Swapping residues in a minibinder against a nuclear transport factor 2 family protein

The target was a nuclear transport factor 2 family protein from Pseudomonadota.

Target sequence: MDDAERARHAGGNASNAVTVSRRRVLGWAGMGAASAAVFLMASASAQVQDERQGQPNRWSKAMSKTVERYFSLVDAAVEGPARVQELADLFADDGILAPAQGEALSGKTAIERYLSDFYTNVTSVNRHFYNITSDDGRHVEADWAVAGRLKQGGLVALQGHNVFEIGDDRKIKSLRVRNAG

Starting binder sequence: MEENRETLRRIKEEFLRLYRRLLSIAEKPEPDDEDIDEVFEIYIQLWRLRERIKESFGPELVREVFEE

Folding the sequences together gives this model.
Amino acid sequence: MDDAERARHAGGNASNAVTVSRRRVLGWAGMGAASAAVFLMASASAQVQDERQGQPNRWSKAMSKTVERYFSLVDAAVEGPARVQELADLFADDGILAPAQGEALSGKTAIERYLSDFYTNVTSVNRHFYNITSDDGRHVEADWAVAGRLKQGGLVALQGHNVFEIGDDRKIKSLRVRNAG
Amino acid sequence: MEENRETLRRIKEEFLRLYRRLLSIAEKPEPDDEDIDEVFEIYIQLWRLRERIKESFGPELVREVFEE
């Protein structure tokens, strides 16, 4: 077993991962009521345009099955490479994934490598709750929250927003992901 | 107006209670799967409270109460 595998199995840099998760949560909640108000307003202004939806964990259905499969597969991809491949296959060959952090990825091959690395080396548990906030069949927006765990230990608790562009072939032509801070 | 402000204060207290519980889970060195399930449920409840706040109160009152 090489050093990289041993580090992943030994919990690795869990203190950094916990610190990042704690900083995101603690910074907002621990800074008092003013910070909480800023968090509520920033999340609302950035993420939710139509609040009439009310169903738990799927407050509205997307018109495109692709978006529904996306949110199902981002959780299921922790199960292994076959699920990661199903998730990658939702993207057009020339699709674009702009993750919340880092450079945009152009093309399904680059997206596939990114997803494979993420589910192999970074995350061990993902559970998303989402709500579609805008949907005309081609451009779909969703707010989401995730509870998860890093492979090296530590909690992930984040909220964010997705903007999808769905092509005529029902593939994801572009996805932009933004964390709600 | 006083009724709305008091209602919002009660919602703020619940919001902060859920955030404090989330923080206590985040401080655990090795959260287990039950902890992850609880975080998921906390986020659903925080989302519901956020929607109730947005449906029921103007942003100026929300800022005033949460900045107290």

Every structure and every change in binding here was predicted, not measured.

1. The first round made two swaps in the binder, Ile36→Leu + Phe66→His, in helices 2 and 3. Neither old residue had contacts to speak of, because the starting design could not be placed reliably on the target. The pair was evaluated for its effect on binding, and the prediction was unfavorable. The placement stayed uncertain, offering no explanation, and the starting sequence remained the working design.

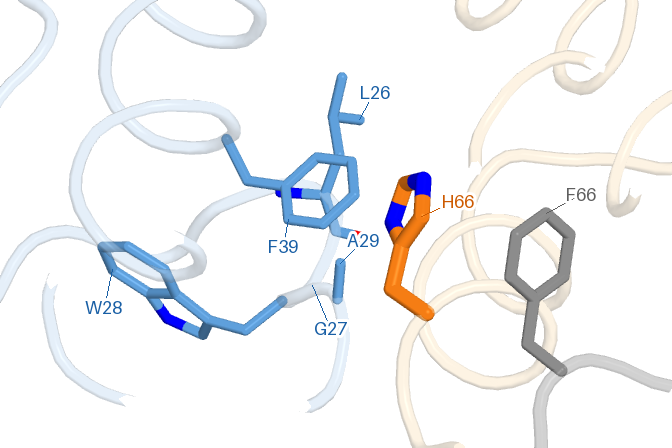
Phe66→His, with the old binder laid onto the new pose, showing the old side chain in gray, the new one in orange, and target residues including Leu26, Trp28 and Phe39 in blue. Each close-up shows one of several predicted models, with close polar atoms joined by dashes; the text goes by what most predictions agree on, which may be fewer bonds.

2. Next came Tyr19→Phe + Phe66→Met, in helices 1 and 3, again with no known partners for the old residues. The predicted effect on binding: unfavorable. Removing a hydroxyl at one site and a ring at the other produced no trustworthy pose, and both swaps were dropped.

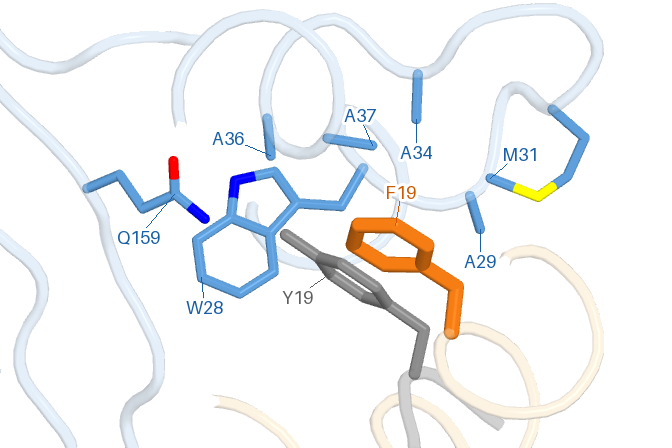
Tyr19→Phe, shown with target residues including Trp28, Met31 and Gln159.

3. This round examined Val39→Ala + Phe66→Leu, which shrank side chains in helices 2 and 3 of the still unplaced binder. Predicted binding was diminished. There was no dependable interface from which to read a cause, and the working design stood.

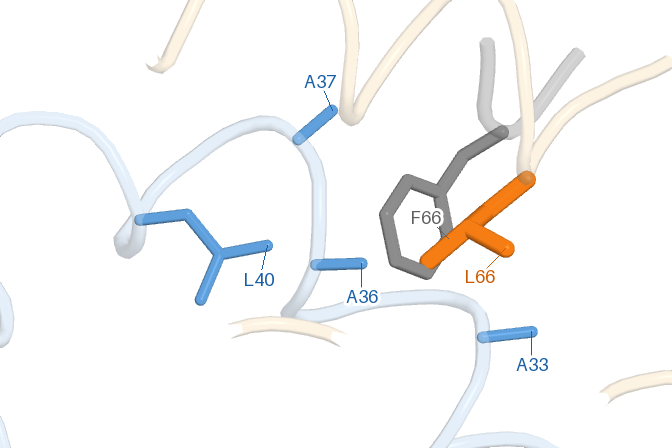
Phe66→Leu, shown with target Ala33, Ala36, Ala37 and Leu40.

4. Asp37→Glu + Lys54→Ala changed two charged residues of helix 2 whose partners were unknown. The computed call on binding was neutral. This model did have a readable pose: Glu37 formed a salt bridge with target Arg127, and Ala54 grazed target Ala44. An acid is a natural partner for arginine, but the pair brought no clear gain and was not kept.

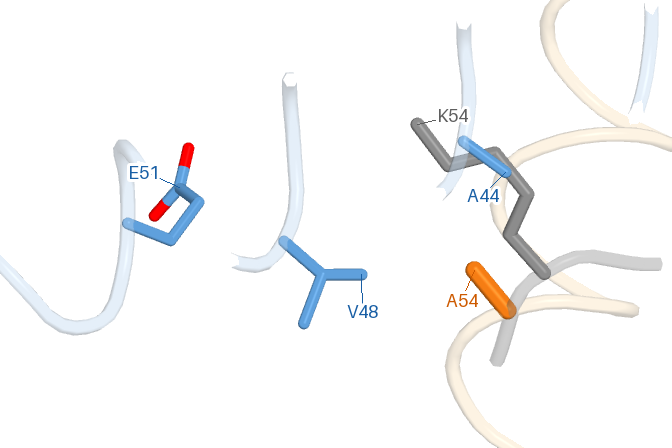
Lys54→Ala, shown with target Ala44, Val48 and Glu51.

5. Asp37→Tyr + Arg48→Tyr put aromatic rings in place of two helix 2 charges that had no assignable contacts. For binding, the forecast was unfavorable. The binder found no settled position, so the reason stayed open, and the swaps were set aside.

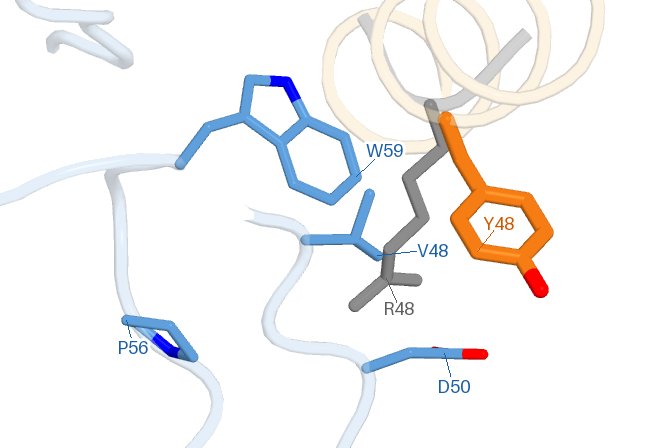
Arg48→Tyr, shown with target Val48, Asp50, Pro56 and Trp59.

6. Ala26→Trp + Val39→Ser added bulk to helix 1 and a small polar group to helix 2, at sites with no established partners. Modelled binding was diminished. With the pose still unresolved, neither swap could be singled out, and neither was kept.

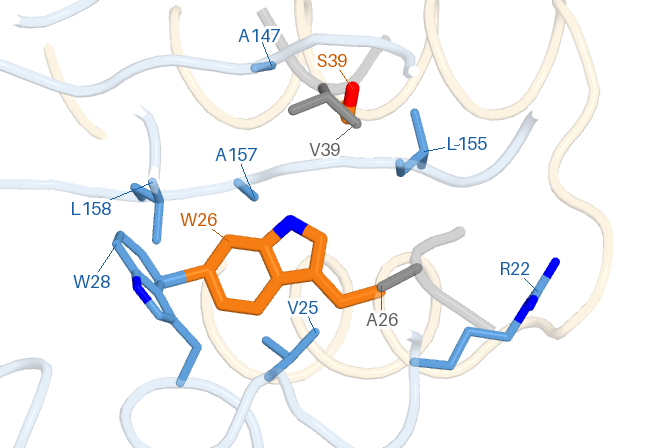
Ala26→Trp + Val39→Ser, shown with target residues including Trp28, Ala147 and Leu155.

7. Leu16→Thr + Arg48→Ala shortened side chains in helices 1 and 2, whose earlier contacts were likewise undefined. The predicted effect on binding was favorable, and this became the working design. The binder now had a defined pose, yet neither new residue touched the target consistently. The benefit may have been indirect, perhaps through how the helices sat together, but the contacts did not explain it.

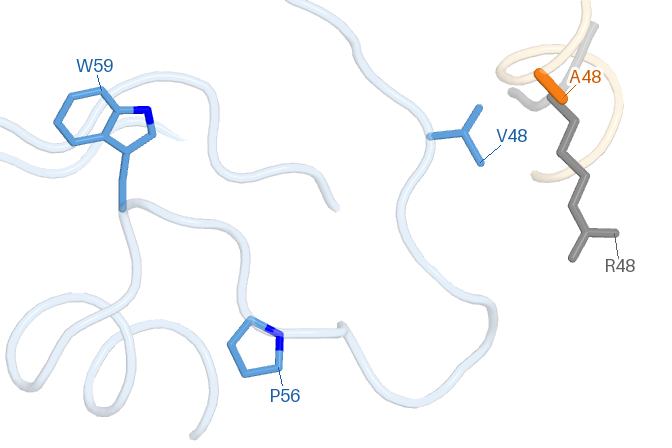
Arg48→Ala, shown with target Val48, Pro56 and Trp59.

8. Then came Phe40→Tyr + Tyr43→Leu, both in helix 2. Phe40 had rested on target Arg127 and Phe129. Tyr43 had lain against target Trp28, Ala145, Val146 and Gln159, with a hydrogen bond to the backbone of target Leu158. The prediction: strongly favorable, and both swaps were carried forward. Tyr40 kept the same partners, while Leu43 covered target Trp28, Ala145, Val146 and Ala147. The binder shifted, giving up some helix 1 contacts. Its Pro29 gained a backbone hydrogen bond with target Gly154, its Pro31 met target Arg149, and its Arg50 hydrogen-bonded to target Gln159. Leucine may have fitted this nonpolar stretch of strand more closely, though the round did not separate the two swaps.

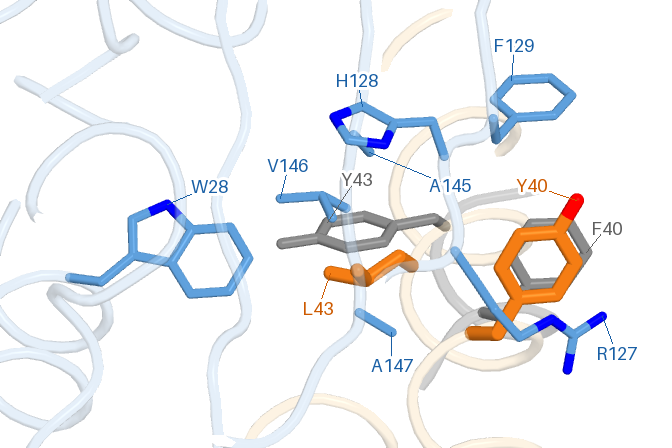
Phe40→Tyr + Tyr43→Leu, shown with target residues including Arg127, Phe129, Ala145 and Ala147.

9. Val39→Tyr was examined alone. In helix 2, the valine had nestled against target Ala147 and Leu155. Predicted binding was sharply diminished, and valine stayed. The variant could no longer be placed with confidence, which suggested that a large ring did not fit where the helix lay so close to the target's sheet.

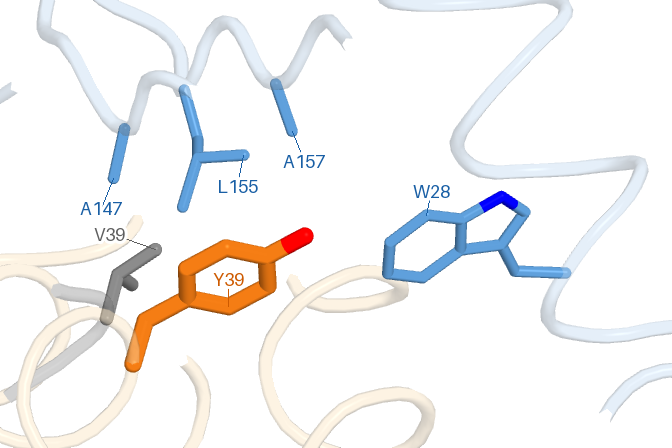
Val39→Tyr, shown with target Trp28, Ala147, Leu155 and Ala157.

10. Leu22→Ile + Arg50→Glu followed. Leu22, in helix 1, had only brushed target Val25, Trp28, Leu155 and Ala157, while Arg50, in helix 2, had hydrogen-bonded to target Gln159. The computed call was neutral, so the working design was unchanged. Ile22 still skimmed target Leu155 and Ala157, and Glu50 lay against target Leu40. The pose moved, bringing binder Phe15 onto target Trp28. New packing may have offset the lost hydrogen bond.

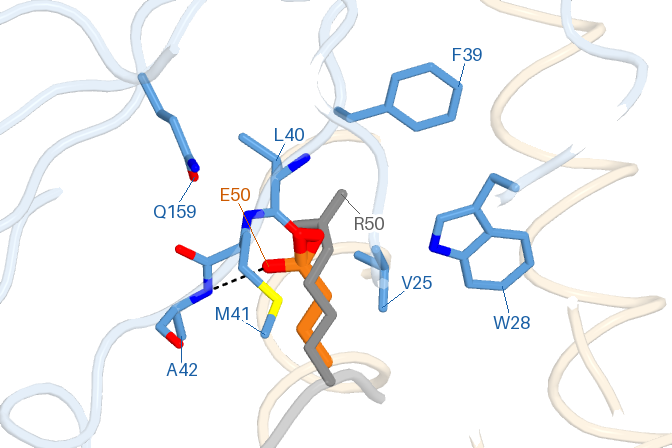
Arg50→Glu, shown with target residues including Trp28, Leu40 and Gln159.

11. Leu22→Lys + Leu43→Tyr put a charge at that lightly touching helix 1 site and restored tyrosine where leucine had covered target Trp28 and Ala145 through Ala147. The expected effect on binding: strongly unfavorable, and the pair was discarded. Lys22 scarcely reached target Gln159, and Tyr43 regained its hydrogen bond to the backbone of target Leu158. But the binder moved, losing the hydrogen bonds from its Pro31 to target Arg149 and from its Arg50 to target Gln159. Together with round 8, this suggested that a compact fit at position 43 mattered more than tyrosine's hydrogen bond, although the lysine may also have hurt.

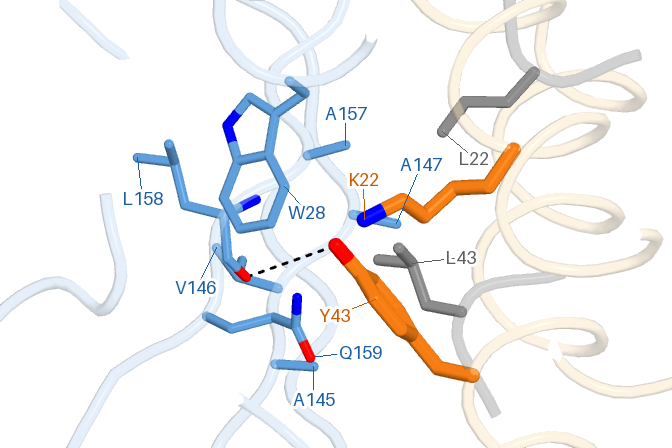
Leu22→Lys + Leu43→Tyr, shown with target residues including Ala145, Val146, Leu158 and Gln159.

12. Here the swap was Asp37→Arg, in helix 2, where the aspartate had formed a salt bridge with target Arg127. Modelled binding was greatly diminished, and aspartate was retained. Arg37 found no lasting partner, and the pose shifted, with binder Arg50 now against target Leu40 and Ser43. The likely cause was the charge reversal, which removed an attraction and could have repelled the target's arginine.

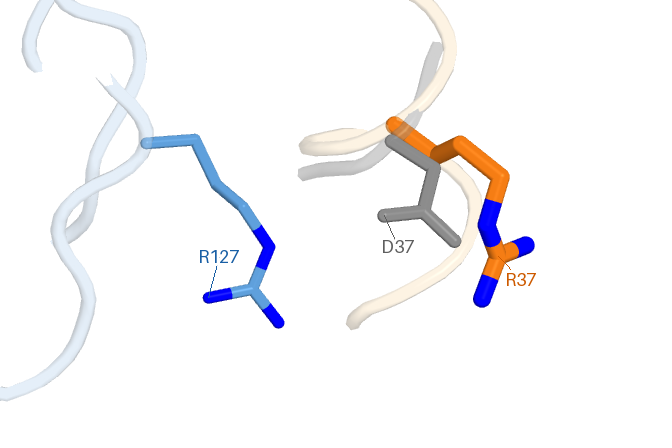
Asp37→Arg, shown with target Arg127.

13. Trp47→Tyr replaced a helix 2 ring that had spread over target Ser45, Phe129, Asn131, Asp143, Trp144 and Ala145. It was evaluated for binding, the prediction was favorable, and it joined the working design. Tyr47 sat against target Trp59, Phe129, Asn131 and Asp143, and hydrogen-bonded to that asparagine and aspartate. Tyrosine probably suited this partly polar patch by offering both a ring and a hydroxyl. The gain came despite a shift that drew binder Ile36 off target Arg149 and brought binder Glu51 near the like charge of target Asp143.

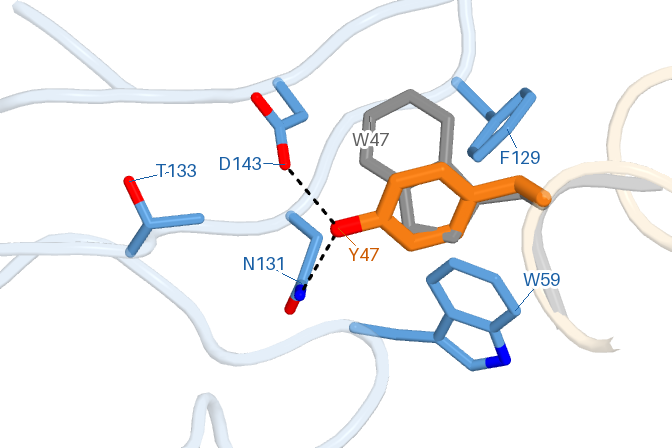
Trp47→Tyr, with the old binder laid onto the new pose, shown with target Trp59, Phe129, Asn131, Thr133 and Asp143.

14. In Val39→Pro + Pro59→Ile, the valine had been seated on target Ala147 and Leu155, and the helix 3 proline had no regular contact. The predicted result: strongly unfavorable, so neither was kept. Pro39 only grazed target Ala147, Ile59 met target Met41, and the displaced binder lost the hydrogen bond from its Arg50 to target Gln159. Proline lacks the backbone hydrogen that a helix relies on, so it may have distorted helix 2, though its effect was not isolated.

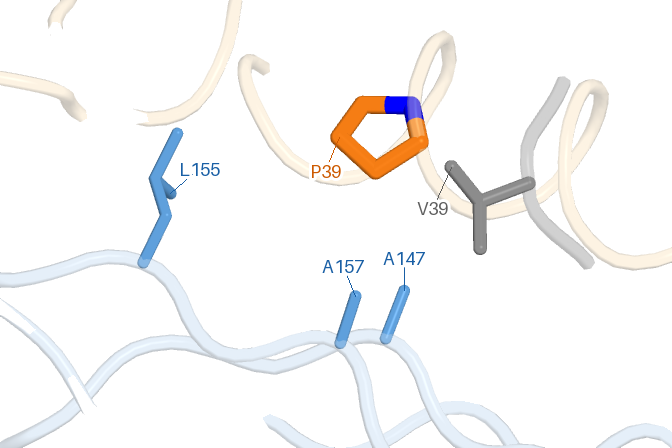
Val39→Pro, shown with target Ala147, Leu155 and Ala157.

15. This round examined Glu14→Arg + Ile36→Val. Glu14, in helix 1, had no steady partner, and Ile36, in helix 2, had leaned on target Ala147 and Gly148. Predicted binding was essentially unaffected, and the working design stood. Arg14 brushed target Val48, while Val36 kept isoleucine's contacts and added target Arg149. As the pose adjusted, binder Pro31 lost its backbone hydrogen bond to that arginine, so gain and loss may have cancelled.

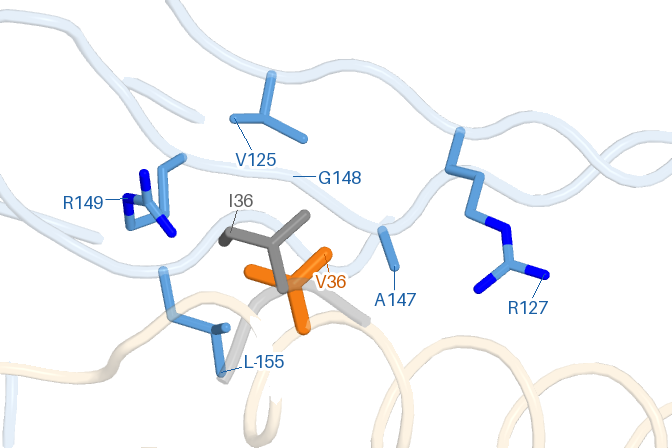
Ile36→Val, shown with target residues including Ala147, Gly148 and Arg149.

The best design overall was the one from round 13, carrying Leu16→Thr + Phe40→Tyr + Tyr43→Leu + Trp47→Tyr + Arg48→Ala. It was predicted to bind far better than the start, with a confidently modelled interface.

Final binder sequence: MEENRETLRRIKEEFTRLYRRLLSIAEKPEPDDEDIDEVYEILIQLYALRERIKESFGPELVREVFEE

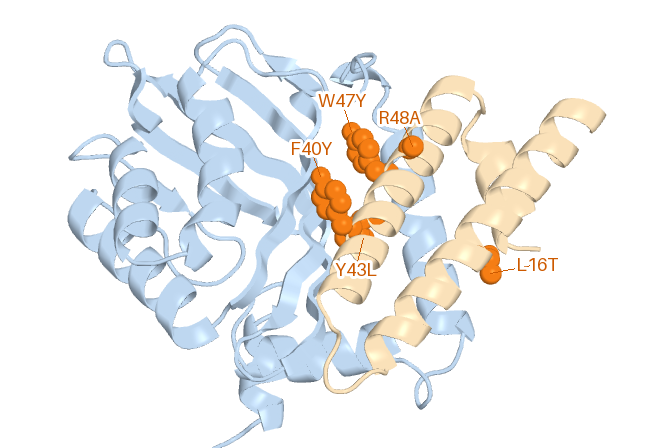
The whole final complex, with the target in pale blue, the binder in pale orange, and side chains that differ from the start as orange spheres.

So what did this target want? The predictions favored a binder with helix 2 laid along the target's strands. At the center were aliphatic side chains of moderate size: Val39 on target Ala147 and Leu155, and Leu43 on target Ala145 through Ala147 and Ala157. Beside them, position 36 appeared to accept isoleucine or valine. Binder Tyr40 and Ile44 covered target Phe129, while helix 1 added Tyr19 on target Trp28 and Leu22 on target Ala157.

Around that core, the predictions favored matched polar partners, most clearly an acid at 37 for target Arg127 and a tyrosine at 47 for target Asn131 and Asp143. Binder Asp33 and the Pro31 backbone engaged target Arg149. Binder Arg50 reached target Gln159, though that bond seemed replaceable. The shorter residues at 16 and 48 were favored as a pair, without steady target contact. The clearest things to avoid were a bulky ring at 39 and a positive charge at 37. On the evidence of paired swaps only, the predictions also disfavored proline at 39 and tyrosine at 43.